# Designing a minibinder against the Paenibacillaceae spike base protein

The target was a spike base protein of the RCAP_Rcc01079 family from Paenibacillaceae, or possibly one domain of it.

Target sequence: MSRFSNSTVTHLAGANAVDAQAVTPNNNANLTRGATKGLYVGSPGDVVVVMAGGSEVKFTGLAAGIVHPLSVVSVKATGTTATGIVAVY

Starting binder sequence: SMYMKILIKFEETLVKLKKDPEGGIKQLEKVLKTYEDKMPEENADNLETIKKLIKKIKEAGDDEKEAKKHATDNIINIVEDIIDILRKILAAQ

Structure prediction before any mutation:
């Protein structure tokens, strides 16, 4: 076991996502894995979500290629123009 | 009724979108051009979203096939919602 193994595990467990799932926006279904650690988009645009706190919010102009640190329970189809959406857990 | 005519056009377009996505998008554009201003207000946000996604598909290059597919899959879900809204309005009449 490397001298950094406990420190590396603690950092990854507290900061990094351990799983991911492709998302097709859907007005009638919550994300099957529950609240996310973040959302990634492959193409920039707007994303309408229901936050883990319960509010429905439109994020305009989300940048592509990064993980946004959002805890959401669903991604709505109506109003969502970003594509290549990935939920991370 | 006008909403019945629109419903039939969107049902036909949904079938086309699932079988021939590129042809389905072209058909959807024609249906929107003909019927957009006759749609119930309940579908206004859906129509705006579809138009933005179609623009994204048209601006995508040939090397962006996955992006076109993702936009088309979202459009399919929105067309299903349009159809559901129209069915509910017609059932209440």
């Amino acid at each position: 076991m490397s001298r950094f193994s406990n420190s590396t595990v603690t950092h990854l467990a507290g900061a990094n996502a351990v799983d991911a799932q492709a998302v097709t926006p859907n007005n009638n279904a919550n994300l099957t894995r529950g609240a996310t650690k973040g959302l990634y988009v492959g193409s920039p645009g707007d994303v309408v979500v229901v936050m883990a706190g319960g509010s429905e919010v439109k994020f305009t102009g989300l940048a592509a290629g990064i993980v946004h640190p959002l805890s959401v329970v669903s991604v709505k189809a109506t109003g969502t123009t970003a594509t290549g959406i990935v939920a991370v857990y | 009724s006008m909403y019945m005519k629109i419903l039939i056009k969107f049902e036909e377009t949904l079938v086309k979108l699932k079988k021939d996505p590129e042809g389905g998008i072209k058909q959807l554009e024609k249906v929107l051009k003909t019927y957009e201003d006759k749609m119930p207000e309940e579908n206004a946000d859906n129509l705006e979203t579809i138009k933005k996604l179609i623009k994204k598909i048209k601006e995508a290059g040939d090397d962006e096939k996955e992006a076109k597919k993702h936009a088309t899959d979202n459009i399919i879900n929105i067309v299903e919602d349009i159809i559901d809204i129209l069915r509910k309005i017609l059932a209440a009449q």

All structures and effects on binding were computed, not measured, and reflect how a structure predictor judged the interface.

## The target-facing side of helix 3

Round 1 combined T49Y and K56Q on the binder's third helix. Thr49 had rested against target Gly79 and hydrogen bonded to its backbone, while Lys56 had bonded to target Ser43 and the backbones of Pro44 and Thr81. The pair was computed to be strongly unfavorable, and the starting design remained the baseline. The variant could not be placed on the target with confidence. Tyrosine may have been too bulky for so close an approach, or glutamine too short to replace lysine, but the two effects could not be separated.

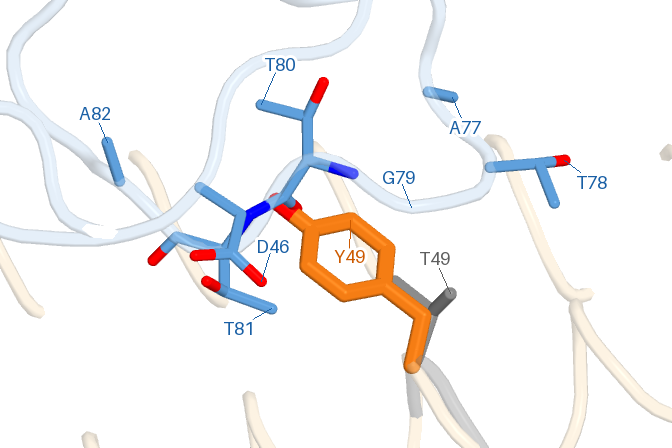
T49Y laid onto the earlier pose near target Thr78, Gly79 and Thr80, with the old side chain gray, the new one orange and target residues blue. Here and below, any dashes link polar atoms that lie close in one sampled model; the discussion ignores those that don't recur across predictions.

In round 2, L53S replaced a leucine that lay against target Thr81, and A71R replaced a helix 4 alanine that grazed target Thr83. Together they were expected to reduce affinity sharply and were dropped. No reliable complex emerged. Serine would have given up nonpolar packing, and arginine may have crowded the interface, so either could have been responsible.

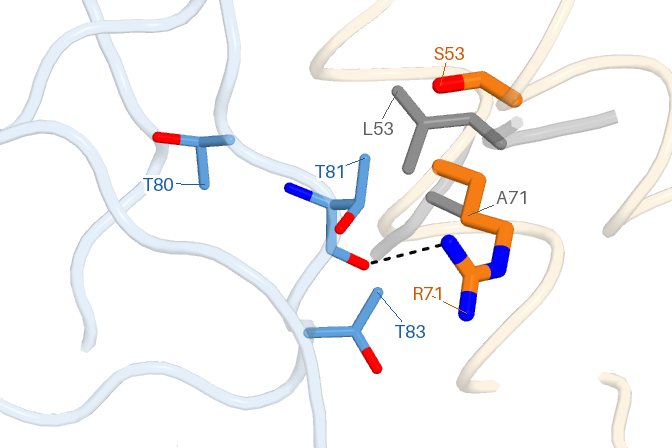
L53S and A71R beside target Thr80, Thr81 and Thr83.

## Along helices 3 and 4

Round 3 tested D84Q, at a helix 4 aspartate with no persistent target contact. The mutation was computed to be essentially neutral and was not kept. Glutamine found no partner either, suggesting that the charge here mattered little to the interface.

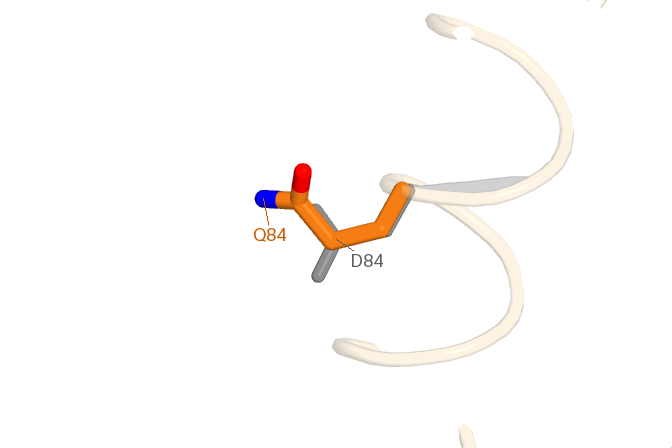
D84Q, with no target residue near enough to be drawn.

Binder Ala44, on helix 3, also lacked a regular partner when round 4 introduced A44E. Predicted affinity stayed about level, and the baseline stood. Glu44 did not engage the target. Elsewhere, binder His70 lost its hydrogen bond to the backbone of target Gly84, apparently at little cost.

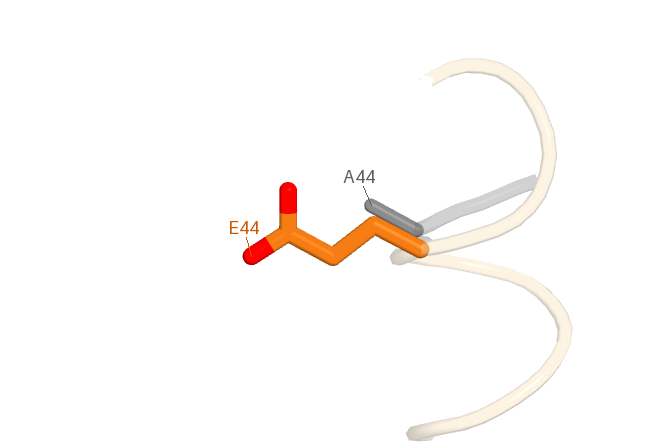
A44E, with no target residue within drawing distance.

Round 5 paired N46V with T49N. Binder Asn46 had hydrogen bonded to target Thr78, next to where Thr49 held target Gly79. A large loss of affinity was expected, and neither mutation was retained. The prediction gave no dependable binding arrangement. Valine's side chain cannot hydrogen bond, and asparagine, though polar, lacks threonine's shape, so both attachments to this target loop may have suffered.

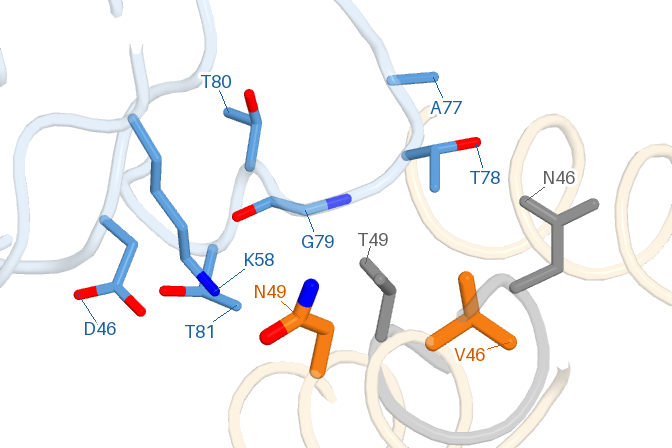
N46V and T49N near target Ala77, Thr78, Gly79 and Thr80.

## The binder loop and the start of helix 4

Round 6 brought E66Q, at a loop glutamate with no lasting target contact, and H70P, at the histidine that lay against target Gly84 and bonded to its backbone. This combination was computed to be favorable, and both mutations entered the baseline. Pro70 still packed against Gly84, without the hydrogen bond, while Gln66 remained unengaged. Proline is often comfortable in a helix's first turn and may have steadied this junction, although removing the negative charge could also have helped.

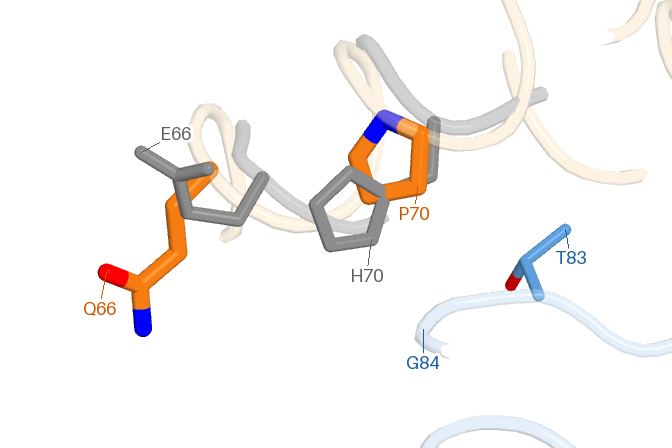
E66Q and H70P with target Thr83 and Gly84.

Round 7 put leucines at two positions, with N46L replacing the hydrogen-bond partner of target Thr78 and P70L replacing the proline against target Gly84. The result was computed to be highly unfavorable and was discarded. Leu46 packed against Thr78, Leu70 only brushed target Thr83 and Gly84, and binder Asn74 lost its bond to the backbone of target Thr80. Nonpolar contact may have been a poor substitute for the bond to Thr78, or losing proline may have unsettled helix 4.

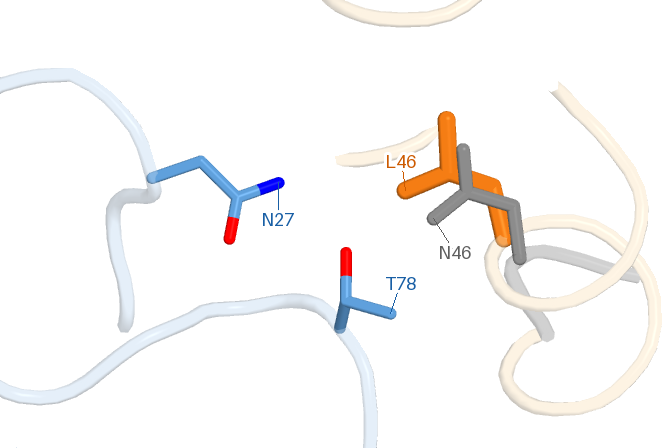
N46L near target Asn27 and Thr78.

In round 8, A67I enlarged a loop alanine that had made no consistent contact. It was expected to enhance affinity and was carried forward. Ile67 now rested on target Ser43, binder Lys56 gained packing against target Thr83, and the backbone of binder Gln66 hydrogen bonded to Thr83 and to the backbone of target Gly84. The branched side chain probably filled a gap and held the loop where its main chain could meet the target.

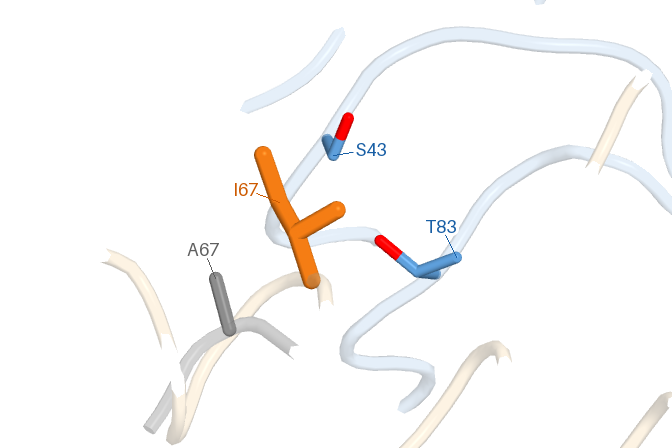
A67I beside target Ser43 and Thr83.

## The middle of helix 4

Round 9 exchanged two acids for amides through D73N and D81Q. Binder Asp73 had only skimmed target Thr24, whereas Asp81 had hydrogen bonded to target Asn27 and Asn28 and packed against the former. Affinity was expected to fall steeply, so both aspartates stayed. Asn73 skimmed Thr24 as before, but Gln81 kept only faint contact with the asparagines, and the backbone bonds of binder Gln66 disappeared. This pointed toward position 81, where a short carboxylate would suit the target's amide donors, though that mutation was not tested alone.

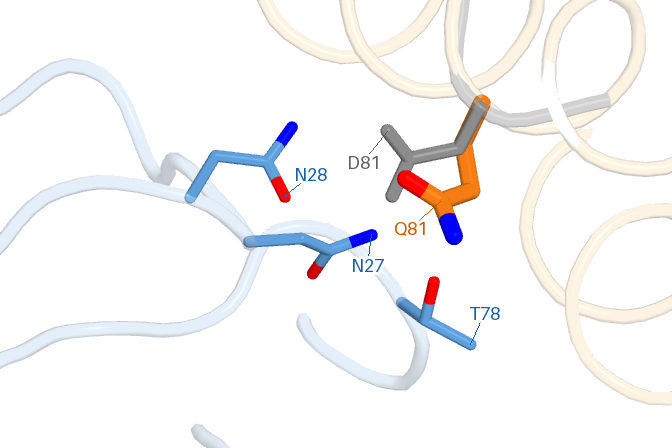
D81Q with target Asn27, Asn28 and Thr78.

D73F and I78M followed in round 10, altering the aspartate near target Thr24 and an isoleucine seated on target Ala77. They were computed to be very unfavorable, leaving the baseline unchanged. With no trustworthy pose, the cause was uncertain. Flexible methionine may have covered the small alanine less well than isoleucine, or the phenyl ring may have been hard to accommodate.

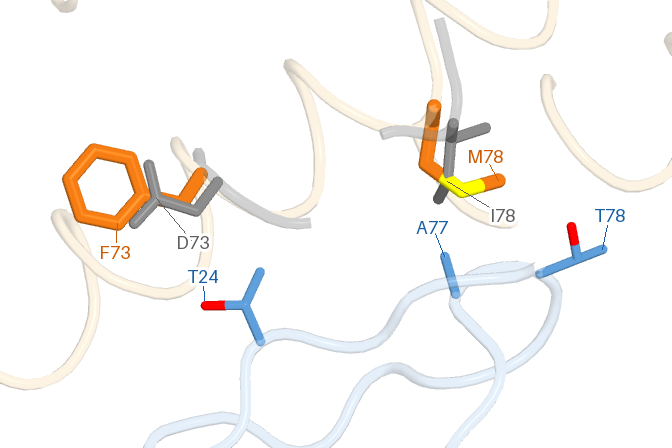
D73F and I78M near target Thr24, Ala77 and Thr78.

## Facing the target's Gly79 to Gly84 stretch

Round 11 combined T49N with Q66N. Binder Thr49 had gripped target Gly79, and Gln66 had bonded through its backbone to target Thr83 and Gly84. The mutations were expected to reduce affinity greatly and were set aside. The binder had no convincing position on the target. The same had happened in round 5, which cast suspicion on T49N, although a second mutation accompanied it each time.

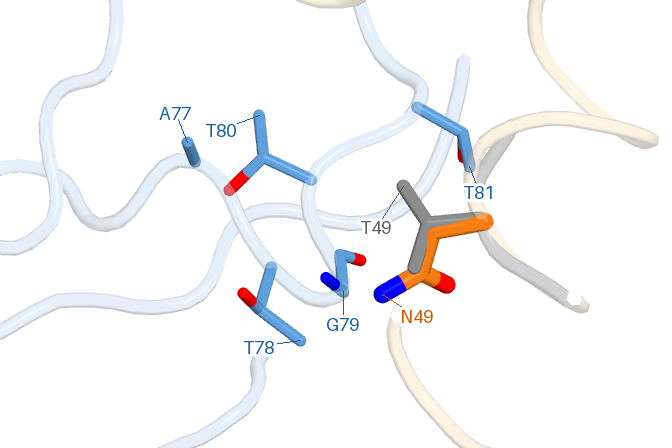
T49N laid onto the earlier pose, alongside target Ala77 through Thr81.

Round 12 made the single mutation A71D, where alanine had lightly touched target Thr83. It was computed to be strongly unfavorable and was rejected. Asp71 made no stable contact, binder Lys56 came away from Thr83, and binder Gln66 lost its backbone bonds. A larger, charged group probably could not sit in this space without displacing the neighboring contacts.

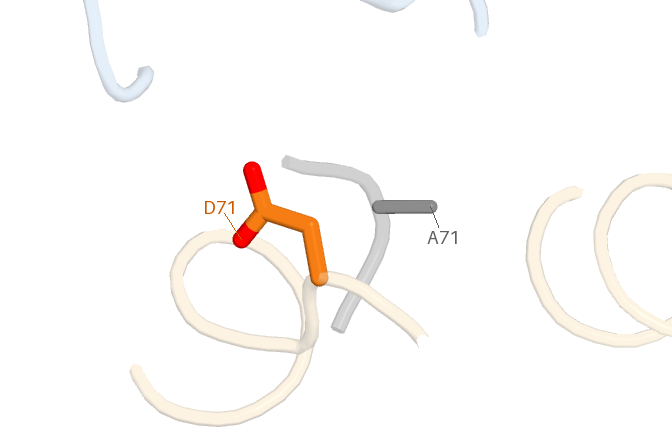
A71D, with the old binder laid onto the new pose and no target residue close enough to draw.

In round 13, Q66E restored the original glutamate at the loop position whose backbone now met target Thr83 and Gly84. The reversion was expected to reduce affinity, so glutamine stayed. Glu66 did not maintain those bonds, and binder Ile67 left target Ser43. Since the two side chains are nearly the same size, the charge probably disturbed how the loop sat. That supported a role for Gln66, at least with Ile67 present.

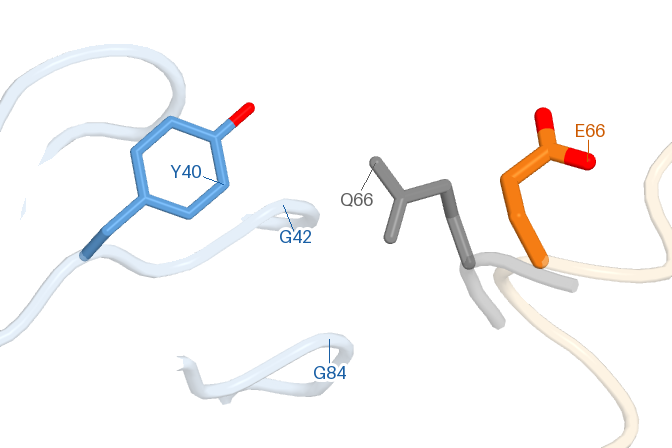
Q66E near target Tyr40, Gly42 and Gly84.

Round 14 tried L53I at the leucine resting on target Thr81. The swap was computed to be highly unfavorable and was not adopted. No well-defined complex was predicted, so there were no new contacts to explain it. Isoleucine is just as large and similarly nonpolar, but it branches closer to the backbone, suggesting that shape mattered here, either against Thr81 or within the binder itself.

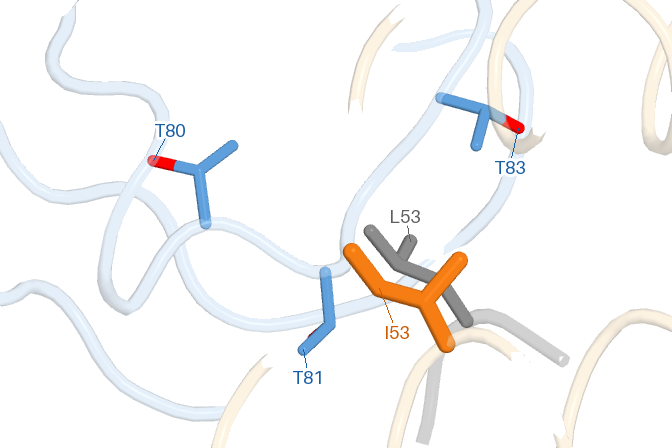
L53I beside target Thr80, Thr81 and Thr83.

Round 15 introduced T49H and K56Y. The threonine had bonded to target Gly79, while the lysine had linked target Ser43 and the Pro44 backbone and lain against Thr83. A severe drop in affinity was expected, and the baseline held. As in round 1, changing both positions left the binding mode unresolved. Rigid rings seemed unlikely to reproduce either threonine's close fit or lysine's flexible reach between two target loops.

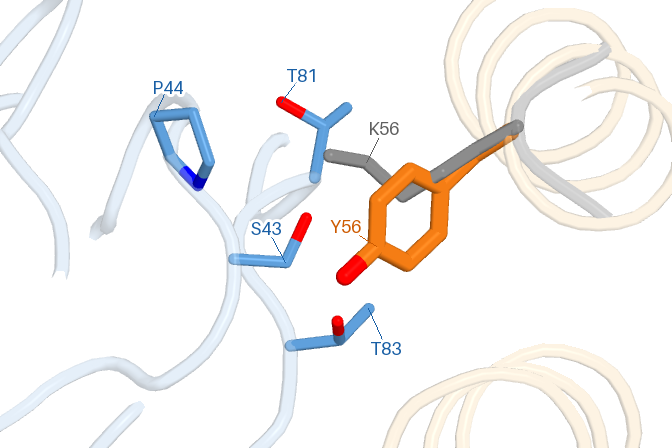
K56Y laid onto the earlier pose, with target Ser43, Pro44, Thr81 and Thr83.

## Helix contacts around target Pro25, Thr78 and Thr83

Round 16 shortened two binder asparagines through N46G and N77S. Asn46 had bonded to target Thr78, and Asn77 to the backbone of target Pro25. The pair was computed to be unfavorable and was left behind. Ser77 preserved the bond to Pro25, Gly46 scarcely reached Thr78, and binder Pro70 gained packing against target Thr83. The missing Thr78 bond, perhaps with glycine's weak support for a helix, was the likelier cause.

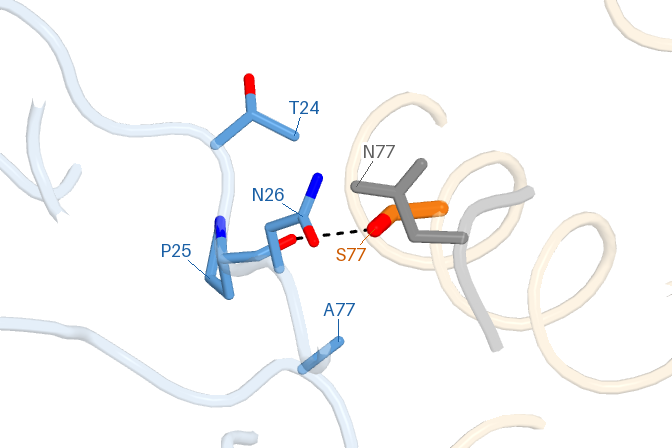
N77S near target Thr24, Pro25, Asn26 and Ala77.

With A71V, round 17 returned to the alanine at the edge of target Thr83. This mutation was expected to reduce affinity by a wide margin, and alanine was retained. Val71 did pack against Thr83, and binder Lys56 against target Thr81, but the binder loop lost both the Gln66 backbone bonds and the contact of Ile67 with target Ser43. As with aspartate, added bulk appeared to push the loop off the target, outweighing the local gain.

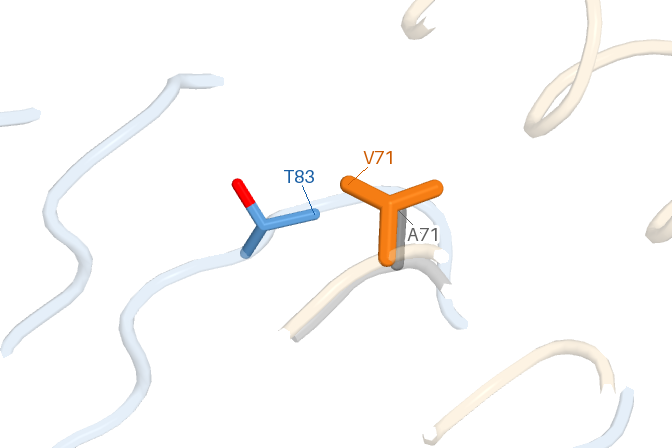
A71V next to target Thr83.

Round 18 combined N74R and D84E. Binder Asn74 had nestled against target Pro25 and Ala77 while bonding to the Thr80 backbone, whereas Asp84 had no regular partner. The variant was computed to be very unfavorable and was not kept. It could not be positioned reliably. Because position 84 had tolerated glutamine, the more plausible cause was a long arginine in a site that fitted asparagine.

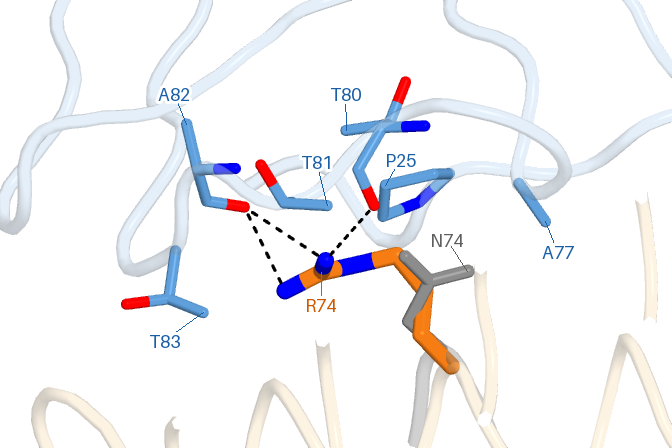
N74R among target Pro25, Ala77 and Thr80 through Thr83.

## The whole interface

The best design was the baseline established in round 8, carrying E66Q, A67I and H70P. It was expected to have much higher affinity than the starting design, and its interface was predicted with confidence.

Final binder sequence: SMYMKILIKFEETLVKLKKDPEGGIKQLEKVLKTYEDKMPEENADNLETIKKLIKKIKEAGDDEKQIKKPATDNIINIVEDIIDILRKILAAQ

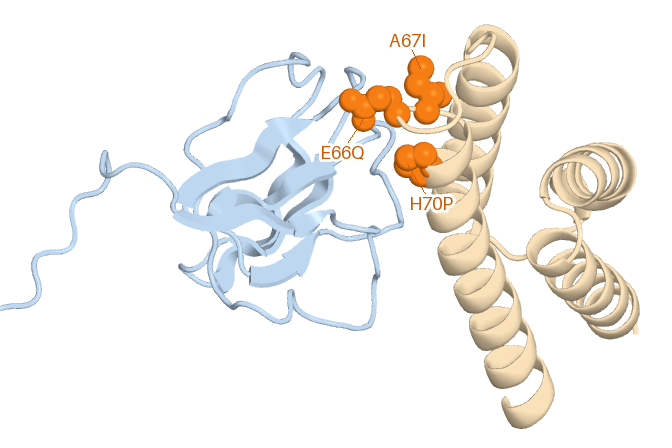
The final complex, with the target pale blue, the binder pale orange and the side chains changed from the start as orange spheres.

## What this target wanted from a binder

The site consisted almost entirely of loops, and the predictions favored closely fitted polar side chains that could bond to their backbone and small polar residues. On binder helix 3, these were Asn46 at target Thr78, compact Thr49 at Gly79, and long, positive Lys56 at Ser43 and Pro44. On helix 4, they were Asn74 at target Thr80, Asn77 at Pro25, and Asp81 at Asn27 and Asn28. Packing came from binder Leu53 and Lys52 against target Thr81, and from binder Ile78 against target Ala77. Of all these positions, only Leu53 was mutated alone, and Lys52 was never varied, so most individual preferences remained inferences.

The computed gains came around the binder loop, with neutral glutamine at 66, nonpolar isoleucine at 67 against target Ser43, and proline at 70, whose own contribution was not isolated. That arrangement appeared to need a small alanine at 71. Single mutations at binder positions 44 and 84, away from the target, made little difference.

The predictions argued against negative charge at binder position 66, extra bulk at 71, even an isomer of leucine at 53, and combinations that replaced the established hydrogen-bonding residues. Added packing was favored when it brought the binder loop onto the target, and disfavored when it came at the expense of that loop's contacts.